# Fitting a three-helix minibinder to ORF029

A tyrosine sits on a loop of the target protein ORF029, in a site that also takes in a leucine-rich helix and a patch of strands. Our binder, 76 residues in three helices, reaches across all of these surfaces.

Target: MIIEKVVYNIDNGQPFLVSLNEEGESIYPDFEYTETPIPEGIYQPIYFDVENNKWIGSTREEYESSLEETHQSGVDKDKIISDLTIQLAAQQDDITNLKELTASLSLALAQIQGGISNEV

Starting binder: SMREIMEKMKELIKVVHEVIKMGIHDPEMSPYREMLIEFIEKFLKALKEGDDTQAYIYVILAYQLAMMIKEELEKQ

The predicted pose of the binder on its target:
Amino acid sequence: MIIEKVVYNIDNGQPFLVSLNEEGESIYPDFEYTETPIPEGIYQPIYFDVENNKWIGSTREEYESSLEETHQSGVDKDKIISDLTIQLAAQQDDITNLKELTASLSLALAQIQGGISNEV
Amino acid sequence: SMREIMEKMKELIKVVHEVIKMGIHDPEMSPYREMLIEFIEKFLKALKEGDDTQAYIYVILAYQLAMMIKEELEKQ
Repeated sequence: MIIEKVVYNIDNGQPFLVSLNEEGESIYPDFEYTETPIPEGIYQPIYFDVENNKWIGSTREEYESSLEETHQSGVDKDKIISDLTIQLAAQQDDITNLKELTASLSLALAQIQGGISNEV
Repeated sequence: SMREIMEKMKELIKVVHEVIKMGIHDPEMSPYREMLIEFIEKFLKALKEGDDTQAYIYVILAYQLAMMIKEELEKQ
């Protein structure tokens, strides 16, 4: 198996590992792509500007603003409070799950690097 | 989205455990093992920094590479 390079979908940044098949032919994705890496510090939505040869994306502030939802109804304060409480609980569950997954992946990484013994 | 990242993390963790059992530490796998380490490290760094775009890129790359390693080890 020979990995030649990474290419990125020009419409959304989806990466693809380009490799050689058993016949020595390079396997490329079906989508339009660029070899230009996506820079740090830009946020979705992203796309590649072929004419200027650069990635275009949102700032962190713009991206975080797009994640917020605004309640349009001011008539039922009890419903608004209930919906916010449910939303907060879901966000807390996501944070907890992410922390657990991060710990699991960090342990798996250590096992790749040299093996972590369970013998303490 | 963060949930898409978390779903790919679950898939990655599963495949990483599989390739560890199948022989990712074999000497002939060293270049691929080192590349997988690099992708996972870059993913974790991006995640810690809140760079969701880079986190998405590297978790997908790590998963794709882990699957390619698994296929290579299955031929043995």

The structures and binding effects described here all come from computation, and none is a laboratory measurement. Each design adds mutations to the template, the best binder so far, and is compared with it.

## The target's strands and Asp94

What happens when the starting binder takes R3L, Q64I and I69A?

Prediction: It is expected to bind far more weakly, so the template stands. On binder helix 1, Leu3 loses arginine's salt bridge to target Asp94. On helix 3, Ile64 rests against target Leu17, but its side chain cannot make glutamine's hydrogen bonds to the Pro15 and Leu17 backbone. I69A removes a faint contact with target Met1.

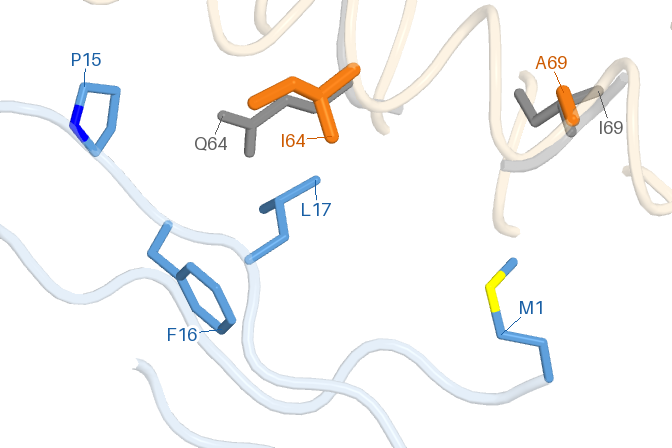
Q64I and I69A near target Met1, Pro15 and Leu17, with old side chains in gray, new ones in orange and target residues in blue. Dashes in these pictures mark polar contacts in a single prediction; some don't hold up in repeat predictions, and the text doesn't count them.

## The target's Glu40 loop and leucine-rich helix

How does the binder fare with R3E, E49R and D52Q?

Prediction: Modelled binding is about the same, and the template is kept. E49R turns a like-charge encounter with target Glu40 into a salt bridge. However, R3E gives up the bridge to target Asp94, and D52Q loses a hydrogen bond to target Tyr63. The gain and losses may cancel.

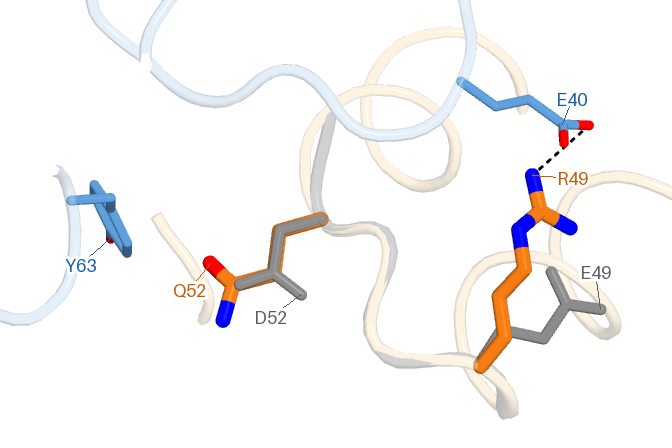
E49R and D52Q with target Glu40 and Tyr63.

What about M6L, I37T and D51M?

Prediction: These are expected to reduce affinity and are dropped. Binder Leu6 keeps methionine's partners on the target helix, but the smaller, polar Thr37 on binder helix 2 loses target Ile112. In the binder's loop, Met51 lies against target Glu40 and forfeits aspartate's hydrogen bond to the target's Gly41 backbone.

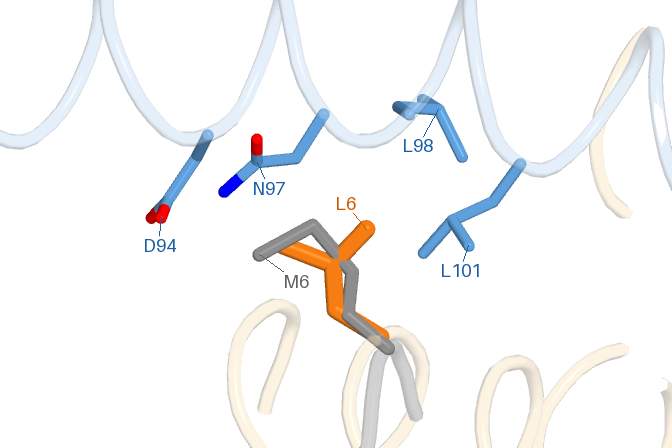
M6L beside target Asp94, Asn97, Leu98 and Leu101.

## Around target Pro15 and Leu17

Do I37M, F39L and L61F change the fit?

Prediction: The design is predicted to bind far worse and is set aside. In the template, Ile37 meets the target helix, Phe39 touches target Leu17, and Leu61 covers target Val6, Pro15 and Leu17. The replacements are all hydrophobic, yet the mutant cannot be placed reliably on the target, so its contacts offer no explanation.

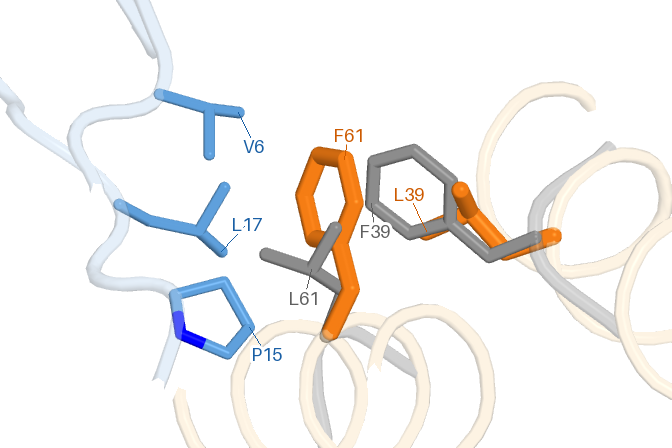
L61F and F39L with target Val6, Pro15 and Leu17.

What do D52E, Y56R and I57T, all on binder helix 3, do?

Prediction: Together they are predicted to boost binding, making this the new template. Binder Tyr56 has no stable partner, whereas the long Arg56 donates a hydrogen bond to the backbone of target Asn12. That may outweigh the losses: binder Thr57 keeps target Pro15 but leaves Ile38, and binder Glu52 only grazes target Tyr43 and Tyr63, without aspartate's hydrogen bond.

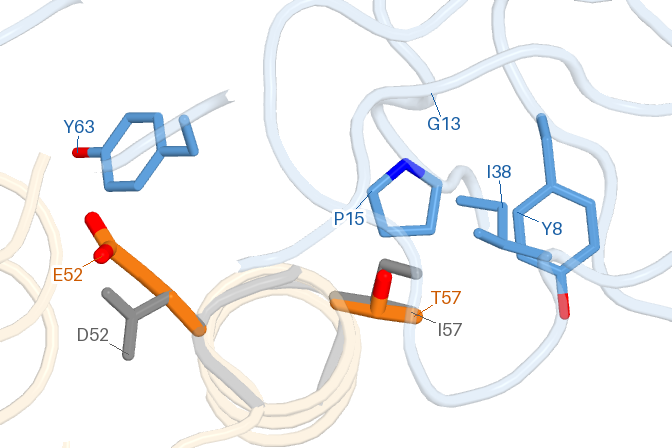
I57T and D52E with target Pro15, Ile38 and Tyr63.

## The target's N-terminus and tyrosines

Where do Y32L, I37V and E52P lead?

Prediction: This design is predicted to bind more tightly, and its mutations carry forward. Binder Pro52 settles against target Tyr43 and Tyr63, and proline's rigid ring may suit both these aromatic neighbours and the start of helix 3. Binder Leu32 still touches target Met1, though without tyrosine's hydrogen bond, and binder Val37 retains target Leu109, Ile112 and Gln113. The binder's unchanged Leu65 also gains target Ile3 and Leu17.

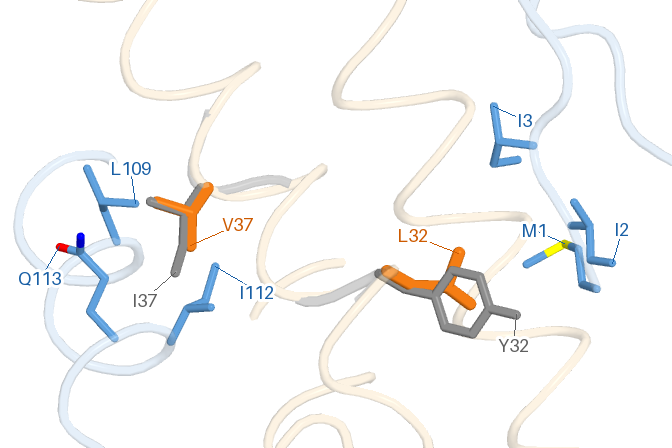
I37V and Y32L with target Met1, Leu109, Ile112 and Gln113.

How are H25N, P52F and M68F received?

Prediction: Binding is expected to weaken, so the template stays. Asn25, in a binder loop, loses histidine's hydrogen bonds to the backbone of target Gln111 and Ile112. Despite its size, binder Phe52 hardly reaches the target tyrosines, while binder Phe68 trades target Leu17 for Ser19. The salt bridge from binder Lys45 to target Glu40 also disappears.

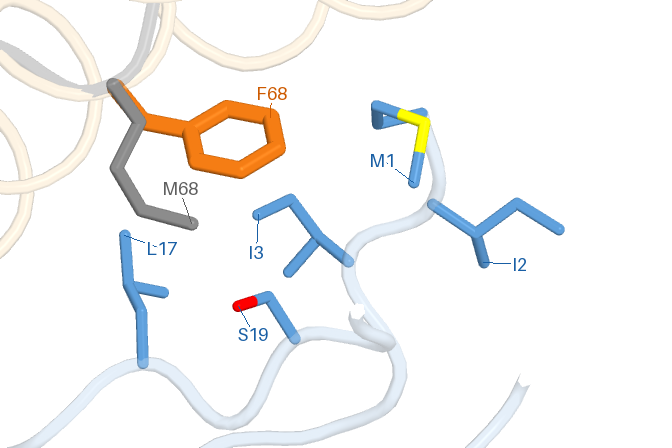
M68F among target Met1, Ile3, Leu17 and Ser19.

What follows from K21R, E41K and L65R?

Prediction: The set is predicted to diminish binding and is not kept. Binder Arg65 forms a salt bridge with target Glu4, but target Ile3 loses contact with binder positions 35, 65 and 68. A new charge pair may be poor payment for that hydrophobic cover. E41K also removes a hydrogen bond to target Gln113, while binder position 21 stays out of contact.

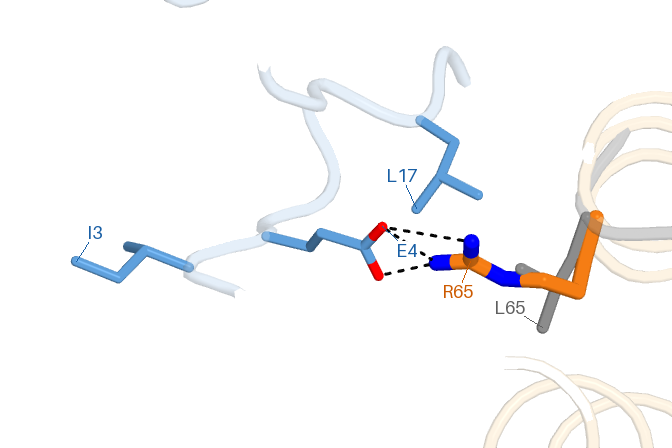
L65R with target Ile3, Glu4 and Leu17.

## The backbone of the target's Glu40 loop

What is the effect of R33K, F39V and Q54D?

Prediction: They are expected to reduce affinity sharply, and the template holds. Binder Gln54 hydrogen-bonds to the backbone of target Ile38 and Pro39. Aspartate makes no lasting contact there, plausibly because it is shorter, lacks the donor amide and shares target Glu40's charge. Binder Val39 loses target Leu17, while binder Lys33 keeps target Ile112. The binder's Lys45 and Asp51 also lose their bonds to the loop.

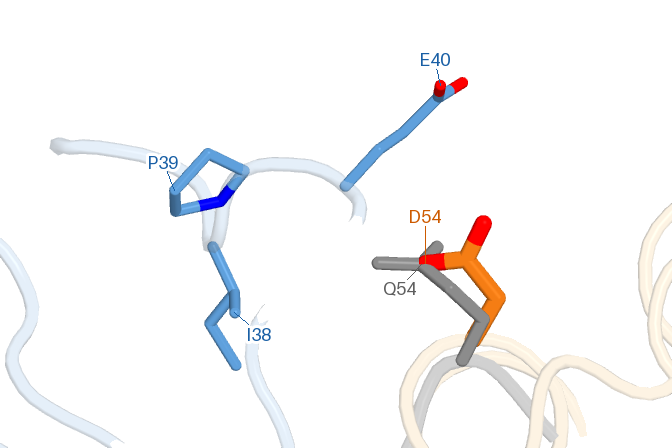
Q54D beside target Ile38, Pro39 and Glu40.

## Beside target Leu105 and Ser106

How does a design with L44Y, R56M and L61T compare?

Prediction: It is predicted to bind worse and is discarded. Binder Tyr44 turns a marginal contact into packing against target Thr102 and Leu105, with hydrogen bonds to Thr102 and Ser106. But R56M removes the bond to target Asn12, and L61T uncovers target Val6 and Pro15. Those losses may outweigh the gain on the helix.

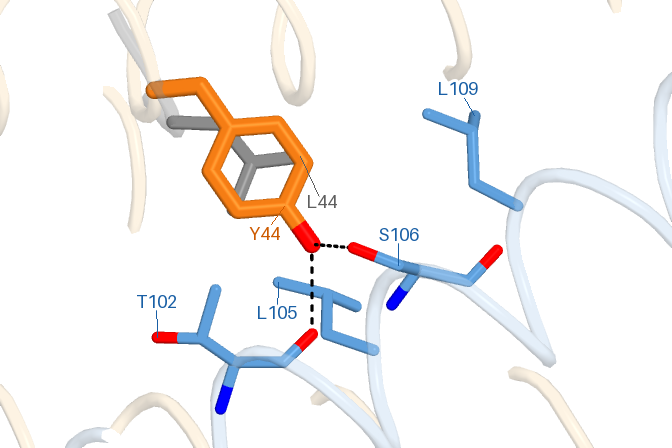
L44Y with target Thr102, Leu105, Ser106 and Leu109.

And with L44H, Q64R and K75H?

Prediction: Expected affinity hardly moves, and the template is unchanged. Binder His44 nestles against target Leu105 and Ser106, while K75H drops a faint contact with target Glu22. Binder Arg64 loses glutamine's bonds to the target's Pro15 and Leu17 backbone, so these appear dispensable in this combination.

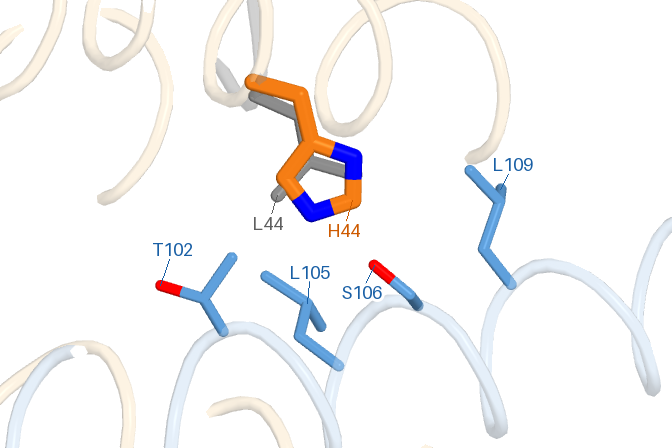
L44H facing target Thr102, Leu105, Ser106 and Leu109.

## Binder helix 1 and the target's Tyr43 loop

What comes of L12Q, D51S and P52L?

Prediction: The binder is predicted to bind more weakly, so none is retained. Polar Gln12 on the binder loses leucine's contact with target Leu105. Binder Ser51 loses the bond to the target's Gly41 backbone, and binder Leu52 merely brushes target Tyr43. The whole binder shifts, breaking its salt bridge to target Asp94.

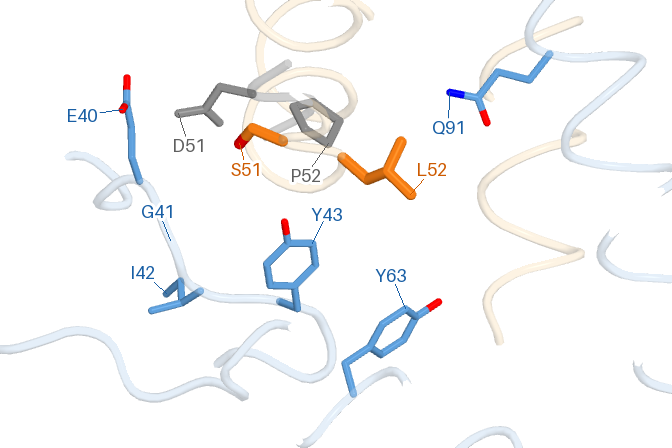
P52L and D51S near target Gly41, Tyr43 and Tyr63.

Do M2E, I13L and E41Q make a difference?

Prediction: They are expected to enhance affinity, and this design becomes the template. The contacts do not show why. Binder Leu13 touches target Ser104 and Leu105 just as isoleucine does, M2E removes a slight contact with target Leu98, and E41Q gives up the hydrogen bond to target Gln113.

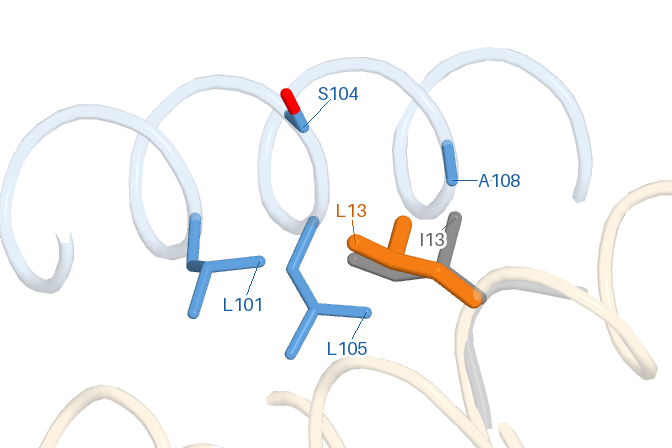
I13L with target Leu101, Ser104, Leu105 and Ala108.

What if the reversal L13I joins V15A and K21P?

Prediction: The design is predicted to bind about as well, and the template keeps Leu13. Binder Ile13 adds target Leu101, and binder Val16 gains target Ala108. Binder positions 15 and 21 have no stable partner before or after. Either leucine or isoleucine seems to suit position 13.

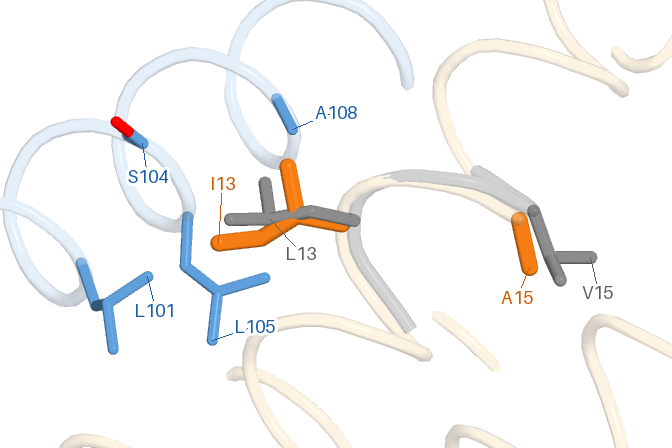
L13I and V15A with target Leu101, Ser104, Leu105 and Ala108.

How does the template respond to R33F, K45Y and Q54N?

Prediction: Weaker binding is expected, and the mutations are left behind. Binder Tyr45 cannot keep lysine's salt bridge to target Glu40. Binder Asn54 retains an amide but loses the bonds to target Ile38 and Pro39, perhaps for lack of reach. Binder Phe33 meets target Leu105 and Leu109 instead of Ile112, and the binder's first helix slides along the target helix.

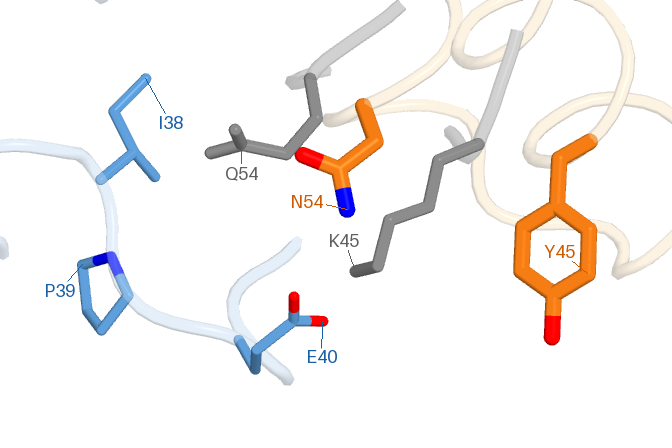
Q54N and K45Y near target Ile38, Pro39 and Glu40.

## Binder helix 3, from target Met1 to Glu40

What do E11Q, L13I and M68L bring?

Prediction: Computed binding stays roughly level, and the template remains. Binder Leu68 keeps target Met1 but loses Ile3 and Leu17. In possible compensation, binder Ile13 picks up target Leu101 and binder Gln64 leans on target Leu17. Binder position 11 has no stable contact either way.

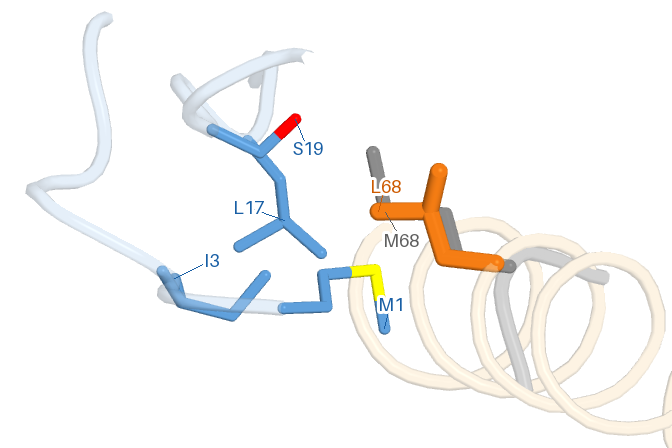
M68L with target Met1, Ile3, Leu17 and Ser19.

How do L32M, Q54Y and Q64R play out?

Prediction: They are predicted to diminish binding greatly and are not adopted. Binder Tyr54 lies against target Pro39 and Glu40 without glutamine's hydrogen bonds. Binder Arg64 bonds to the backbone of target Pro15 but not Leu17, and binder Arg56 releases target Asn12. Binder Met32 keeps target Met1. Since Q64R is tolerated in another combination, Q54Y is the likelier cause, though it is not tested alone.

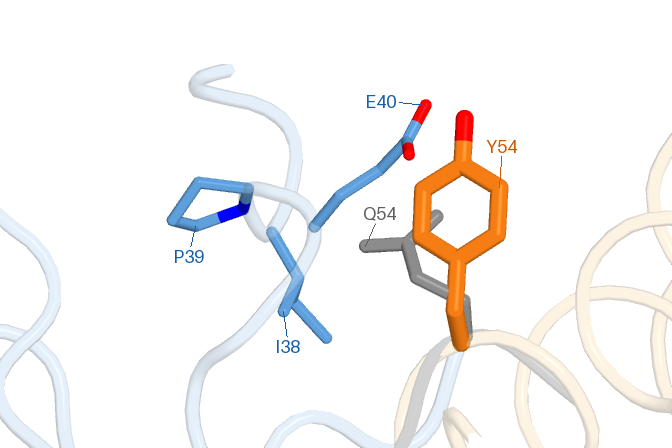
Q54Y beside target Ile38, Pro39 and Glu40.

## The whole interface

The best design is the template that took on M2E, I13L and E41Q. It also carries Y32L, I37V, D52P (by way of glutamate), Y56R and I57T. It is predicted to bind far more tightly than the starting binder, and its interface is modelled with confidence.

Final binder: SEREIMEKMKELLKVVHEVIKMGIHDPEMSPLREMLVEFIQKFLKALKEGDPTQARTYVILAYQLAMMIKEELEKQ

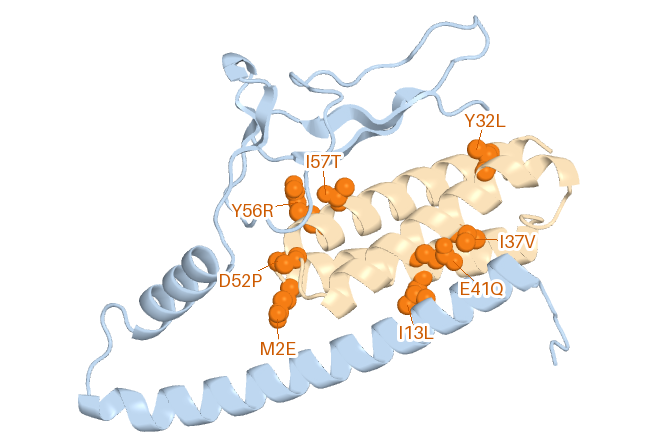
The final complex, with the target in pale blue, the binder in pale orange and side chains that differ from the start as orange spheres.

## What ORF029 wants from a binder

Because the mutations come in groups, preferences at single positions are inferences. At the target's Glu40 loop, the predictions favor side chains that hydrogen-bond to the backbone: binder Gln54 and Asp51. Every design replacing either is predicted to bind worse. Nearby, they favor binder Pro52 against target Tyr43 and a positive Lys45 opposite target Glu40.

On the target's strands, the predictions favor closely fitted hydrophobic side chains, namely binder Phe39, Leu61 and Leu65, with Arg56 donating a hydrogen bond to target Asn12. Along the target helix, they favor aliphatic residues at binder positions 12, 13 and 37, and binder His25 bonding to the backbone at its far end.

The changes to avoid, according to these predictions, are shorter or aromatic side chains at binder position 54, bulky hydrophobic ones at 52, and polar or charged ones at 12, 61 or 65. A new salt bridge or hydrogen bond is no assurance of better predicted binding when existing packing is lost along the way.